# Reading a Nanobody Interface, One Edit at a Time

The surface at issue is mostly greasy. On an NAD-binding protein from Planctomycetota (the sequence shown may be one domain of it), the binder covers a shallow patch of leucines, prolines, valine and methionine, edged by a histidine, a tyrosine, a few serines and several arginines. Exposed loops with many glycines run through it, offering backbone groups for hydrogen bonds.

The binder is a nanobody, a single antibody domain that reads its target mainly through three loops, CDR1, CDR2 and CDR3. Structures and outcomes here are both computed: sensible guesses by a model, not measurements.

Target: MGDPERPRPIRDSVRFLGSFVRRPARIGAVMPSSRFLADLLVGDLETLGDGDVVVEYGPGTGPMTRVIADRLPEGAEYLGIEIDDKFVNLLRNRFPRFRFVQGSAADVSEWLERFELGDAKRIISGIPFASLPAEVQTGIADGTKDALAADGEFRTFQYAHAYPLATARRFRSTMDVRFAHFERLGPVYRNVPPAYVLVYRH

Starting design, the first reference: EVQLVESGGGLVQAGGSLRLFCAASGFTVSDDILAWLRQAPGKRREWVALILPGDRTFYADSVKDRFTISRDNAKNTVSLQMNSLKPEDTAIYFCARLIMILDFLWGQGTQVTVSS

Predicted complex (target, then binder):
């Protein structure tokens, strides 16, 4: 077999993220400053209406999910995509009114279709893209492009210290060829460590 | 498999010093963001020190100028030097790794008790 097998985004993401989550009781948000980054990353959701969809990639223990829950209008829909089943179980207990699936962010359109949801008005990501293999980054970028509504925005982050590094630049280049509009917010100096919020639109 | 194992805790008199160690396996400390957390009796777990790749450091106000976080890339360890200890520094101390945007993974912890 000489064909180079590309790892599926699910398998690569599980290999990377799953090795971290053996004991979910030993994982959590502990920084008082984390609210400032979460606030900026989530942004305003008050203009969303009935049937509008918010997708969250990689909610983890739910620190951004809590901010989304506080801001999401009553008739808007939520879908959280999390690769680790232990986080999914924790999230379902913490946010019983929200929908969570175990899966890859690269398959976001398939999940939206399965739940009969439209394209996402917001996609908000806690995934540390700079740490992922390039193929996984590309798969998620393609999935995000396909799933994002014409007037929607994709919001993610990069830490300020890592921003000039090759892996972070590769992610931004991958996004720049897929989205016509880009805005960088921050850095959020009140967060430790400081981070930028990156906003992409068609 | 990622593991963080803390050691070096113990009983020390107020004004004394103690050095904590964290042995890391399953990842390379030089490439990651590492921290020390602590949890005092009856209190929530709190952050005390953090170190970036490239060795820039951050400290909580309550420990600034008394505690020093450092790493030894050759031994794959992280350390916390604690000077001028106070009874309010009494806590279980945890070595931690930032694994997502806002989530830390921590070890089992090591007890530090500062007697007056």
């Amino acid at each position: 077999m000489g064909d180079p097998e590309r790892p599926r985004p699910i398998r690569d993401s599980v290999r990377f993220l799953g090795s971290f989550v053996r004991r979910p009781a030993r994982i959590g948000a502990v920084m008082p400053s984390s609210r400032f980054l979460a606030d900026l990353l989530v942004g305003d959701l008050e203009t969303l209406g009935d049937g509008d969809v918010v997708v969250e990639y990689g909610p983890g223990t739910g620190p951004m999910t809590r901010v989304i829950a506080d801001r999401l209008p009553e008739g808007a829909e939520y879908l959280g995509i999390e690769i680790d089943d232990k986080f999914v179980n924790l999230l379902r207990n913490r946010f019983p009114r929200f929908r969570f699936v175990q899966g890859s962010a690269a398959d976001v359109s398939e999940w939206l279709e399965r739940f009969e949801l439209g394209d996402a008005k917001r996609i908000i990501s806690g995934i540390p893209f700079a740490s992922l293999p390039a193929e996984v980054q590309t798969g998620i970028a393609d999935g995000t492009k396909d799933a994002l509504a014409a007037d929607g925005e994709f919001r993610t982050f990069q830490y300020a210290h890592a921003y000039p590094l090759a892996t972070a630049r590769r992610f931004r280049s991958t996004m720049d060829v897929r989205f016509a509009h880009f805005e960088r917010l921050g850095p959020v100096y009140r967060n430790v460590p400081p981070a930028y919020v990156l906003v992409y639109r068609h | 498999e990622v593991q963080l194992v803390e050691s070096g805790g113990g009983l020390v008199q107020a004004g004394g010093s103690l050095r904590l160690f964290c042995a890391a396996s399953g990842f390379t400390v030089s490439d990651d963001i590492l921290a020390w957390l602590r949890q005092a009796p009856g209190k929530r777990r709190e952050w005390v020190a953090l170190i970036l790749p490239g060795d820039r450091t951050f400290y909580a106000d309550s420990v600034k100028d008394r505690f020093t976080i450092s790493r030894d890339n050759a031994k794959n360890t992280v350390s916390l030097q604690m000077n001028s200890l106070k009874p309010e520094d009494t806590a279980i101390y945890f070595c931690a790794r930032l694994i997502m945007i806002l989530d830390f993974l921590w070890g089992q912890g090591t007890q530090v008790t500062v007697s007056s």

Residues are numbered sequentially along each chain shown, not by an antibody scheme. In the modelled starting complex, CDR3 does much of the work. The binder's I101 sits among the target's L37, M64, G126 and F157, while D103 and F104 meet the target's loop around G28 and M31. CDR2 lies against the target's H161 and its V192 to P194 stretch. Each variant below is compared with the reference, the best design so far.

## The CDR2 floor and the CDR3 loop

What happens if CDR2 gains a ring while CDR3 loses an acid? The variant is L50Y/D103G. In the reference, L50 packs against the target's V192. D103 touches I27, G28 and T61, and its side chain hydrogen-bonds to T61 and to the backbone of A29 and T61.

Prediction: L50Y/D103G is predicted to be harmful. Y50 keeps V192 and adds P193, but G103 has only faint contact with I27 and G28. Glycine has no side chain to make the lost hydrogen bonds, which may explain the result, though the pair doesn't separate the two edits.

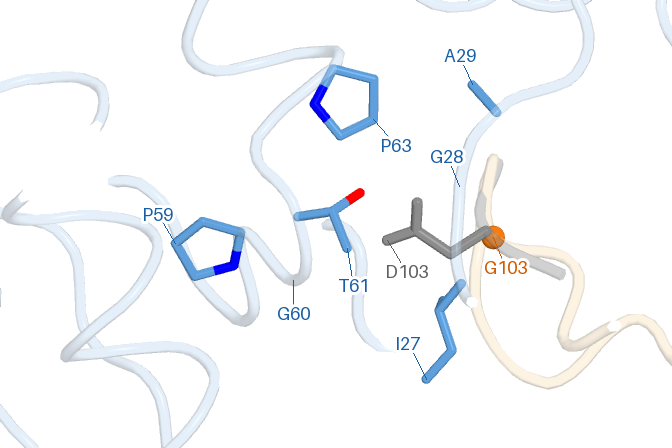
Close-up of D103G with the target's I27, G28, T61 and P63; the old side chain is gray, the new one orange and the target's residues blue. In every panel, a dashed line is a polar contact in that particular model; a bond that most other predictions lack is treated as absent in the text.

Can a positive charge serve at the next CDR3 position? The variant is L50M/L102R. L50 rests on the target's V192, and L102 on S34 and P63.

Prediction: this variant, too, is predicted to be harmful. M50 reaches both V192 and P193, while R102 keeps P63 and hydrogen-bonds to S33. One possible reason is that a positive charge suits an arginine-rich target face poorly, but the edit at 50 came along and may share the blame.

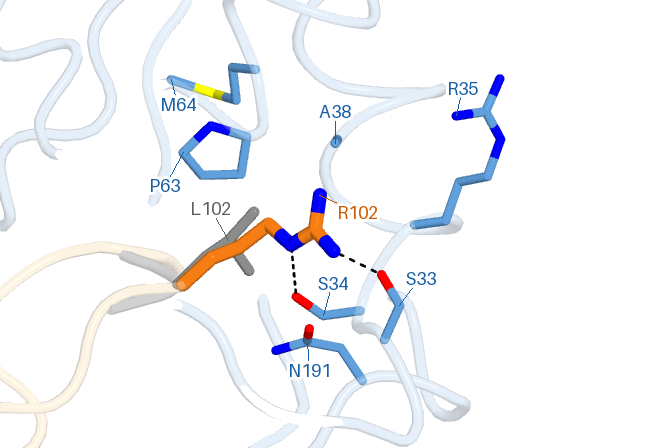
Close-up of L102R with the target's S33, S34, R35 and P63.

How does the greasy pocket respond to a charge? The variant is the single edit I101R. I101 packs on the target's L37, M64, G126 and F157, and its backbone hydrogen-bonds to Y159.

Prediction: I101R is predicted to be strongly harmful. The model no longer settles on a reliable placement, so new contacts can't be read. Arginine's charge is probably costly to bury among such nonpolar neighbors.

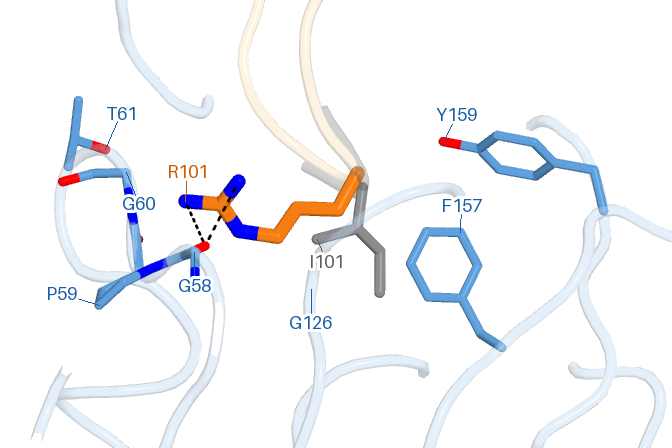
Close-up of I101R with the target's G126, F157 and Y159.

Does the far end of CDR3 have room for a large aromatic? The variant is L105W. L105 lies on the target's R26 and I27.

Prediction: the edit is predicted to be harmless, with no clear change either way, and the reference stays as it is. W105 keeps R26, gives up I27 and finds F16 and F20 instead. One nonpolar side chain replaces another, which probably accounts for the even trade.

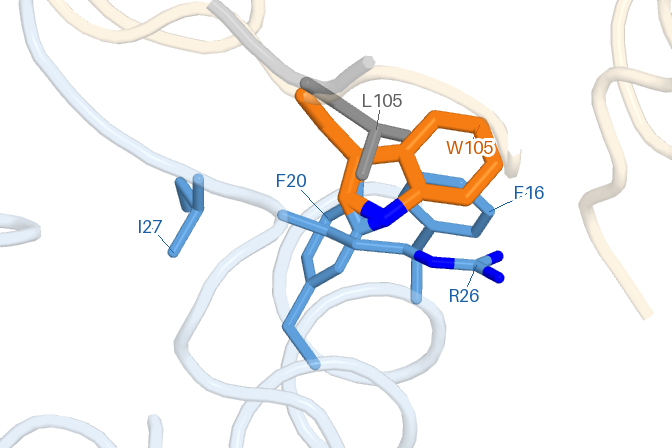
Close-up of L105W with the target's F16, F20, R26 and I27.

What is the ring of F104 worth? The variant is L52F/F104G. L52, in CDR2, touches the target's H161 and P193. F104 packs on V30 and M31, and its backbone pairs with that of G28.

Prediction: L52F/F104G is predicted to be harmful. G104 keeps the backbone pairing with G28 but loses V30 and M31, while F52 moves to Y159 and A162. The missing nonpolar contact at 104 is a likely contributor; what L52F does by itself remains unknown.

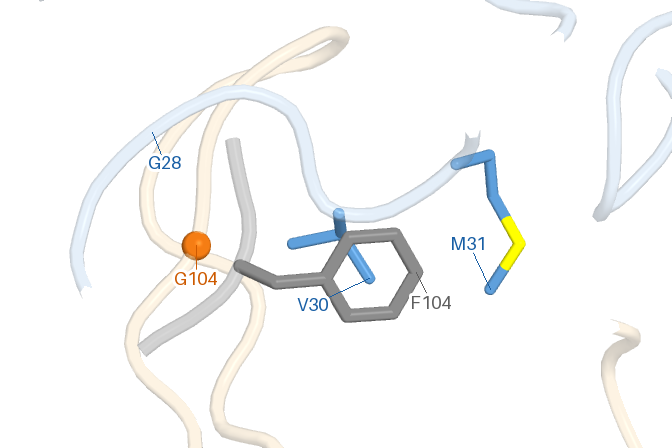
Close-up of F104G with the target's G28, V30 and M31.

Does M100 need its length? The variant is M100A. In the reference, M100 packs on the target's G60.

Prediction: shortening this side chain is predicted to be harmful. A100 makes only slight contact with G60. Because this edit stands alone, the loss belongs to it, and the smaller side chain probably leaves too little nonpolar contact.

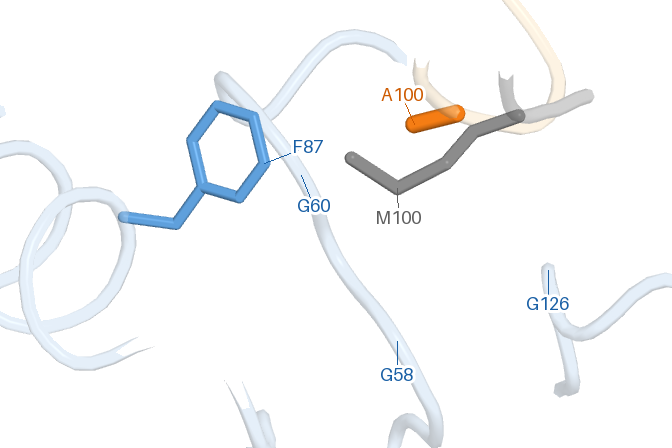
Close-up of M100A with the target's G58, G60, F87 and G126.

## The CDR3 pocket and the edge of CDR2

What if the pocket residue is trimmed and the CDR2 edge turns aromatic? The variant is R56F/I101V. R56 has no steady contact with the target. I101 fills the space between L37, M64, G126 and F157, with its backbone bonded to Y159.

Prediction: R56F/I101V is predicted to be helpful, and it becomes the new reference. F56 now packs on H161. V101 keeps M64, G126 and F157, trades L37 for L41, and pairs backbone to backbone with G126 while keeping the bond to Y159. An aromatic ring beside a histidine is a plausible gain, but the two edits can't be credited separately.

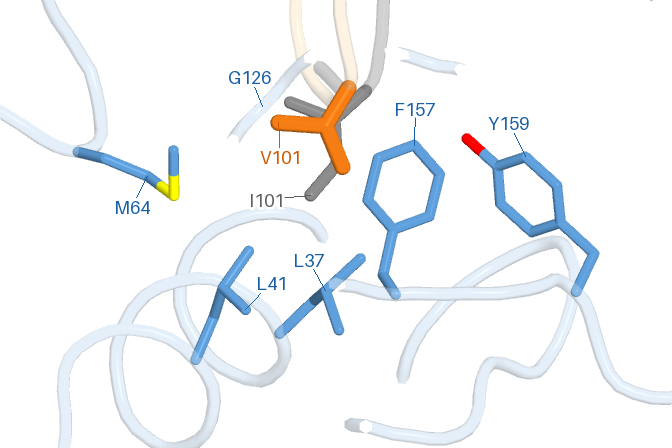
Close-up of I101V with the target's L37, L41, M64, G126, F157 and Y159.

Will other greasy side chains do in CDR3? The variant is V101L/F104I. V101 has the pocket contacts just described, and F104 packs on the target's V30 and M31 while its backbone pairs with G28.

Prediction: together these edits are predicted to be strongly harmful. No dependable placement emerges, so the new contacts are unknown. Both replacements are nonpolar, so polarity can't be the reason; the loss of the aromatic ring at 104 may matter, but the pair leaves that open.

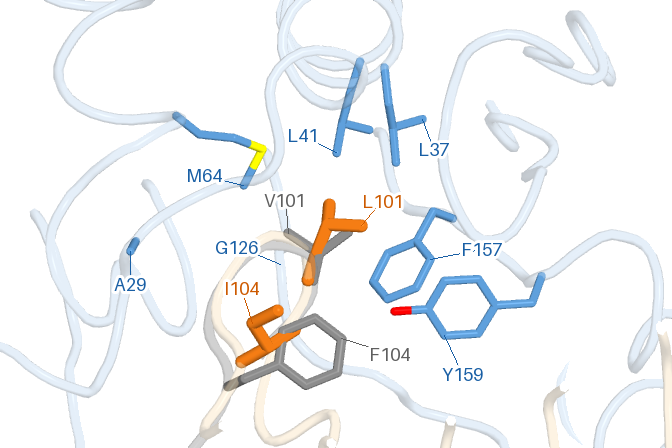
Close-up of V101L/F104I with the target's G126, F157 and Y159.

## CDR1 and the CDR2 floor

Can CDR1 take an acid while CDR2 takes a ring? The variant is I33D/L50F. I33 packs on the target's Y159, and L50 on P193.

Prediction: I33D/L50F is predicted to be strongly harmful. D33 hydrogen-bonds to S131 but loses Y159, and F50 still touches P193. The whole binder shifts, and framework residue L37 lets go of the target's V30. Putting a charge where a nonpolar side chain met an aromatic one may be part of the cause, though F50 isn't cleared.

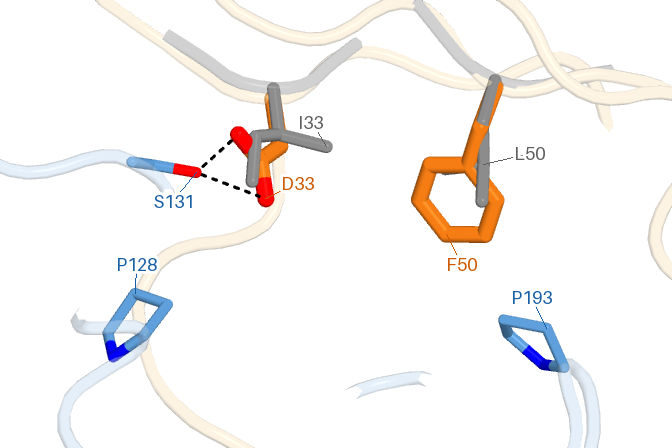
Close-up of I33D/L50F with the target's P128, S131 and P193, the old binder laid onto the new pose.

What does a tyrosine do at position 50 alone? The variant is L50Y. L50 packs on the target's P193.

Prediction: by itself, L50Y is predicted to be harmful. Y50 touches both V192 and P193, so its own contacts don't explain the drop. Nearby, the binder's F58 loses V192 and F104 loses M31; tyrosine's greater bulk may be disturbing its neighbors.

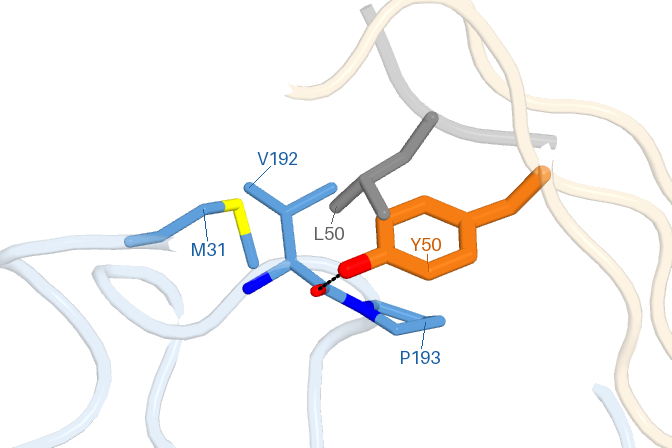
Close-up of L50Y with the target's M31, V192 and P193.

## The polar side of CDR3

Does position 102 accept a negative charge? The variant is L102D. L102 packs on the target's S34 and P63.

Prediction: L102D is predicted to be helpful, and the reference now carries it along with R56F/I101V. D102 hydrogen-bonds through its side chain to S34 and to the backbone of M31, and it packs on both. A polar side chain probably suits this partly polar spot. There is a price elsewhere, as E1 loses its salt bridge with the target's R22 and the backbone of V101 loses its bond to Y159.

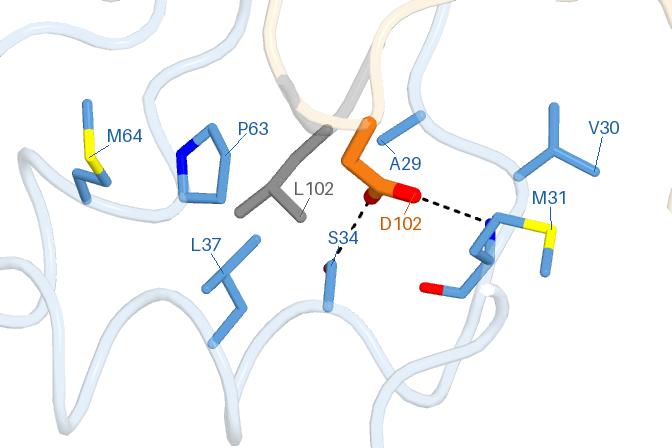
Close-up of L102D with the target's M31, S34 and P63.

## CDR2 and CDR3 together

Can two aromatic positions turn polar? The variant is F56K/F104Q. F56 packs on the target's H161. F104 packs on M31, with its backbone paired to G28.

Prediction: F56K/F104Q is predicted to be strongly harmful. The modelled complex loses its reliable placement, so nothing firm can be said of K56 or Q104. Both edits replace a nonpolar ring with a polar chain, a likely reason, but not one that can be assigned to either position.

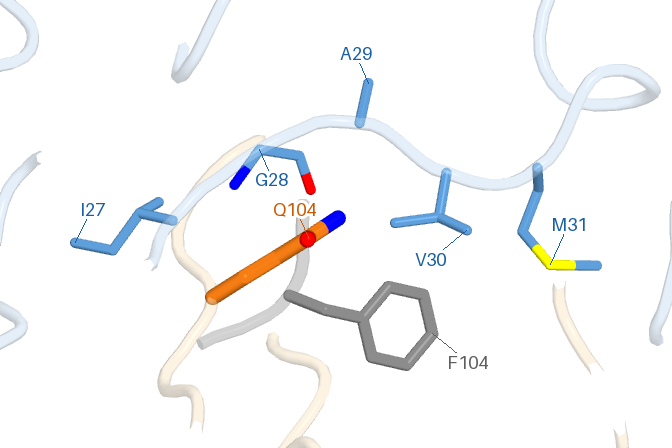
Close-up of F104Q with the target's G28, V30 and M31, the variant laid onto the earlier design's pose.

What if the CDR2 ring moves from position 56 to position 50? The variant is L50Y/F56L. L50 touches the target's V192 and P193, and F56 packs on H161.

Prediction: the exchange is predicted to be strongly harmful. Y50 gains a hydrogen bond to H161 and keeps P193 but not V192, while L56 still packs on H161. Other binder residues lose touch too: W47 with M31, L52 with P193 and F58 with P194. The new hydrogen bond may simply not repay these nonpolar losses, whichever edit causes them.

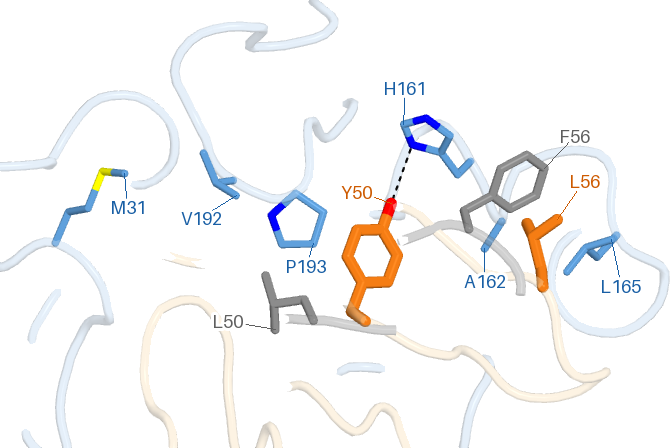
Close-up of L50Y/F56L with the target's H161, V192 and P193.

Can the CDR3 loop swap a flexible chain for a branched one and drop its new acid? The variant is M100I/D102G. M100 packs on the target's G58 and I127. D102 hydrogen-bonds to S34 and to the backbone of M31.

Prediction: M100I/D102G is predicted to be helpful, so both edits enter the reference. I100 packs on P59, P63, G126 and I127, while G102 only grazes its surroundings. Wider nonpolar contact at 100 probably outweighs the lost hydrogen bonds, though the combination can't show whether G102 helps or is merely tolerated.

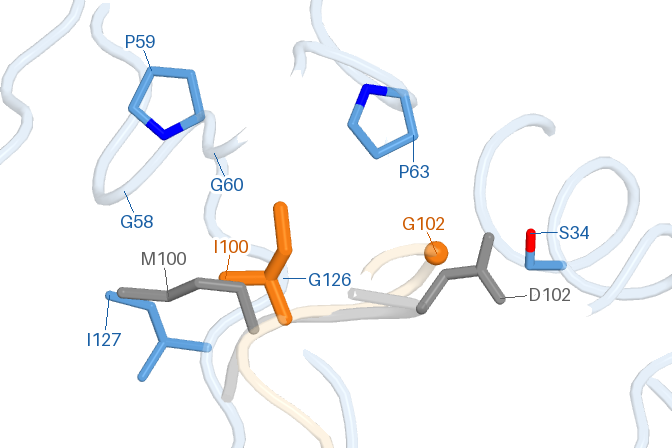
Close-up of M100I/D102G with the target's S34, P59, P63, G126 and I127.

How much do the side chains at 56 and 100 matter now? The variant is F56S/I100A. F56 packs on the target's H161, and I100 on P59, P63, G126 and I127.

Prediction: F56S/I100A is predicted to be strongly harmful. S56 only brushes L165, and A100 has faint contact with G58, G60 and G126. The binder also shifts, and I33 loses Y159. Two small side chains in place of larger nonpolar ones probably leave the surface poorly covered, with the shares undivided.

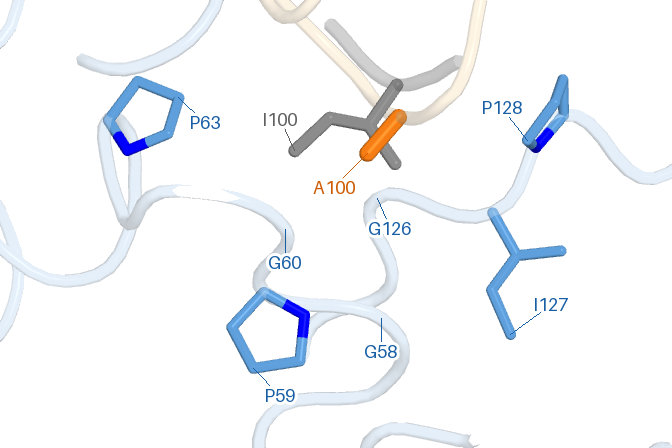
Close-up of I100A with the target's P59, P63, G126 and I127.

Is there a use for a tyrosine at 99 if 104 becomes small and polar? The variant is I99Y/F104T. I99 barely meets the target's P128, whereas F104 packs on V30 and M31 and pairs its backbone with G28.

Prediction: I99Y/F104T is predicted to be strongly harmful. The model finds no trustworthy pose, and so no new contacts to interpret. Losing the nonpolar ring at 104 is a reasonable suspect, but I99Y can't be ruled out.

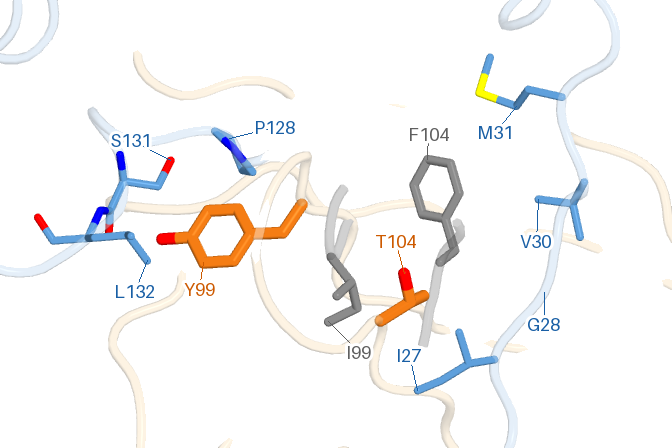
Close-up of I99Y/F104T with the target's G28, V30, M31 and P128, the variant laid onto the earlier design's pose.

What do one added hydroxyl and one added carbon do? The variant is F58Y/V101L. F58 packs on the target's H161, V192, P193 and P194. V101 packs on L37, M64, G126 and F157 and pairs its backbone with G126.

Prediction: this variant is predicted to be strongly harmful. Yet Y58 keeps every contact and adds a hydrogen bond to H161, and L101 keeps all of its own. Some neighbors do slip, with L52 losing Y159 and L98 losing P128, but the contacts don't really explain so large a drop.

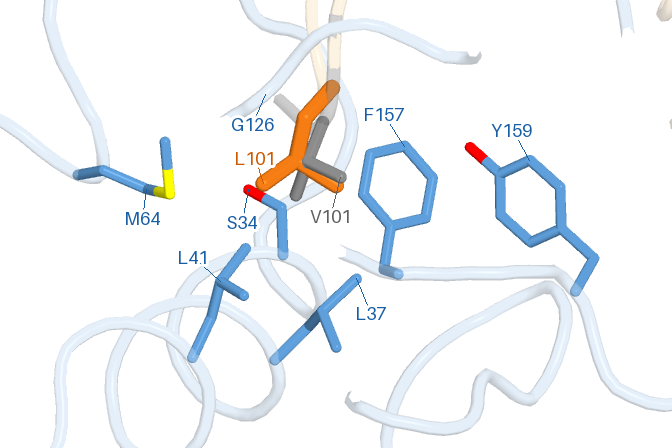
Close-up of V101L with the target's L37, M64, G126 and F157.

## The finished interface

The best design overall is the reference that took in M100I/D102G. Against the starting design it carries R56F, M100I, I101V and L102G, and it is predicted to be far better. Its modelled pose is a confident one, but whether it really binds is unknown.

Final design: EVQLVESGGGLVQAGGSLRLFCAASGFTVSDDILAWLRQAPGKRREWVALILPGDFTFYADSVKDRFTISRDNAKNTVSLQMNSLKPEDTAIYFCARLIIVGDFLWGQGTQVTVSS

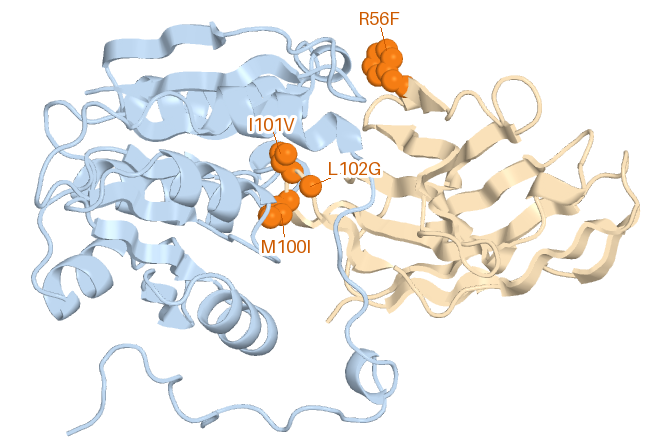
The whole final complex, with the target pale blue, the binder pale orange and the side chains that differ from the start shown as orange spheres.

## What this target wants from a binder

The predictions favor a nonpolar CDR3 center. Position 101 sits in the greasy pocket and wants a compact nonpolar side chain. Valine is in the best design, arginine alone fails badly, and leucine appears only in failing pairs, so its own effect is unsettled. Position 100 wants nonpolar reach: alanine does poorly alone and in a pair, while isoleucine belongs to a helpful one.

At 104, keep the phenylalanine against the target's V30 and M31. Glycine, isoleucine, glutamine and threonine all appear in harmful variants, although each came with a second edit. Keep D103 as well, for its hydrogen bonds to T61; its only replacement, glycine, was also tested in a pair.

Position 102 is more forgiving. Aspartate helps by itself and glycine sits in the best design, so a greasy side chain isn't required there. Arginine is doubtful. Position 105 accepts leucine or tryptophan equally well.

In CDR2, leucine at 50 is the safest choice, since tyrosine is harmful alone and no variant with a change there does better. At 56, phenylalanine against H161 is favored, while lysine, serine and leucine occur only in strongly harmful pairs. Phenylalanine at 58 and isoleucine at 33 are worth keeping, on thinner evidence.

Above all, avoid placing charge in the pocket or shrinking the side chains that cover the greasy patch. And don't count on an extra hydrogen bond to rescue a design: several variants here gain one and are still predicted to be worse.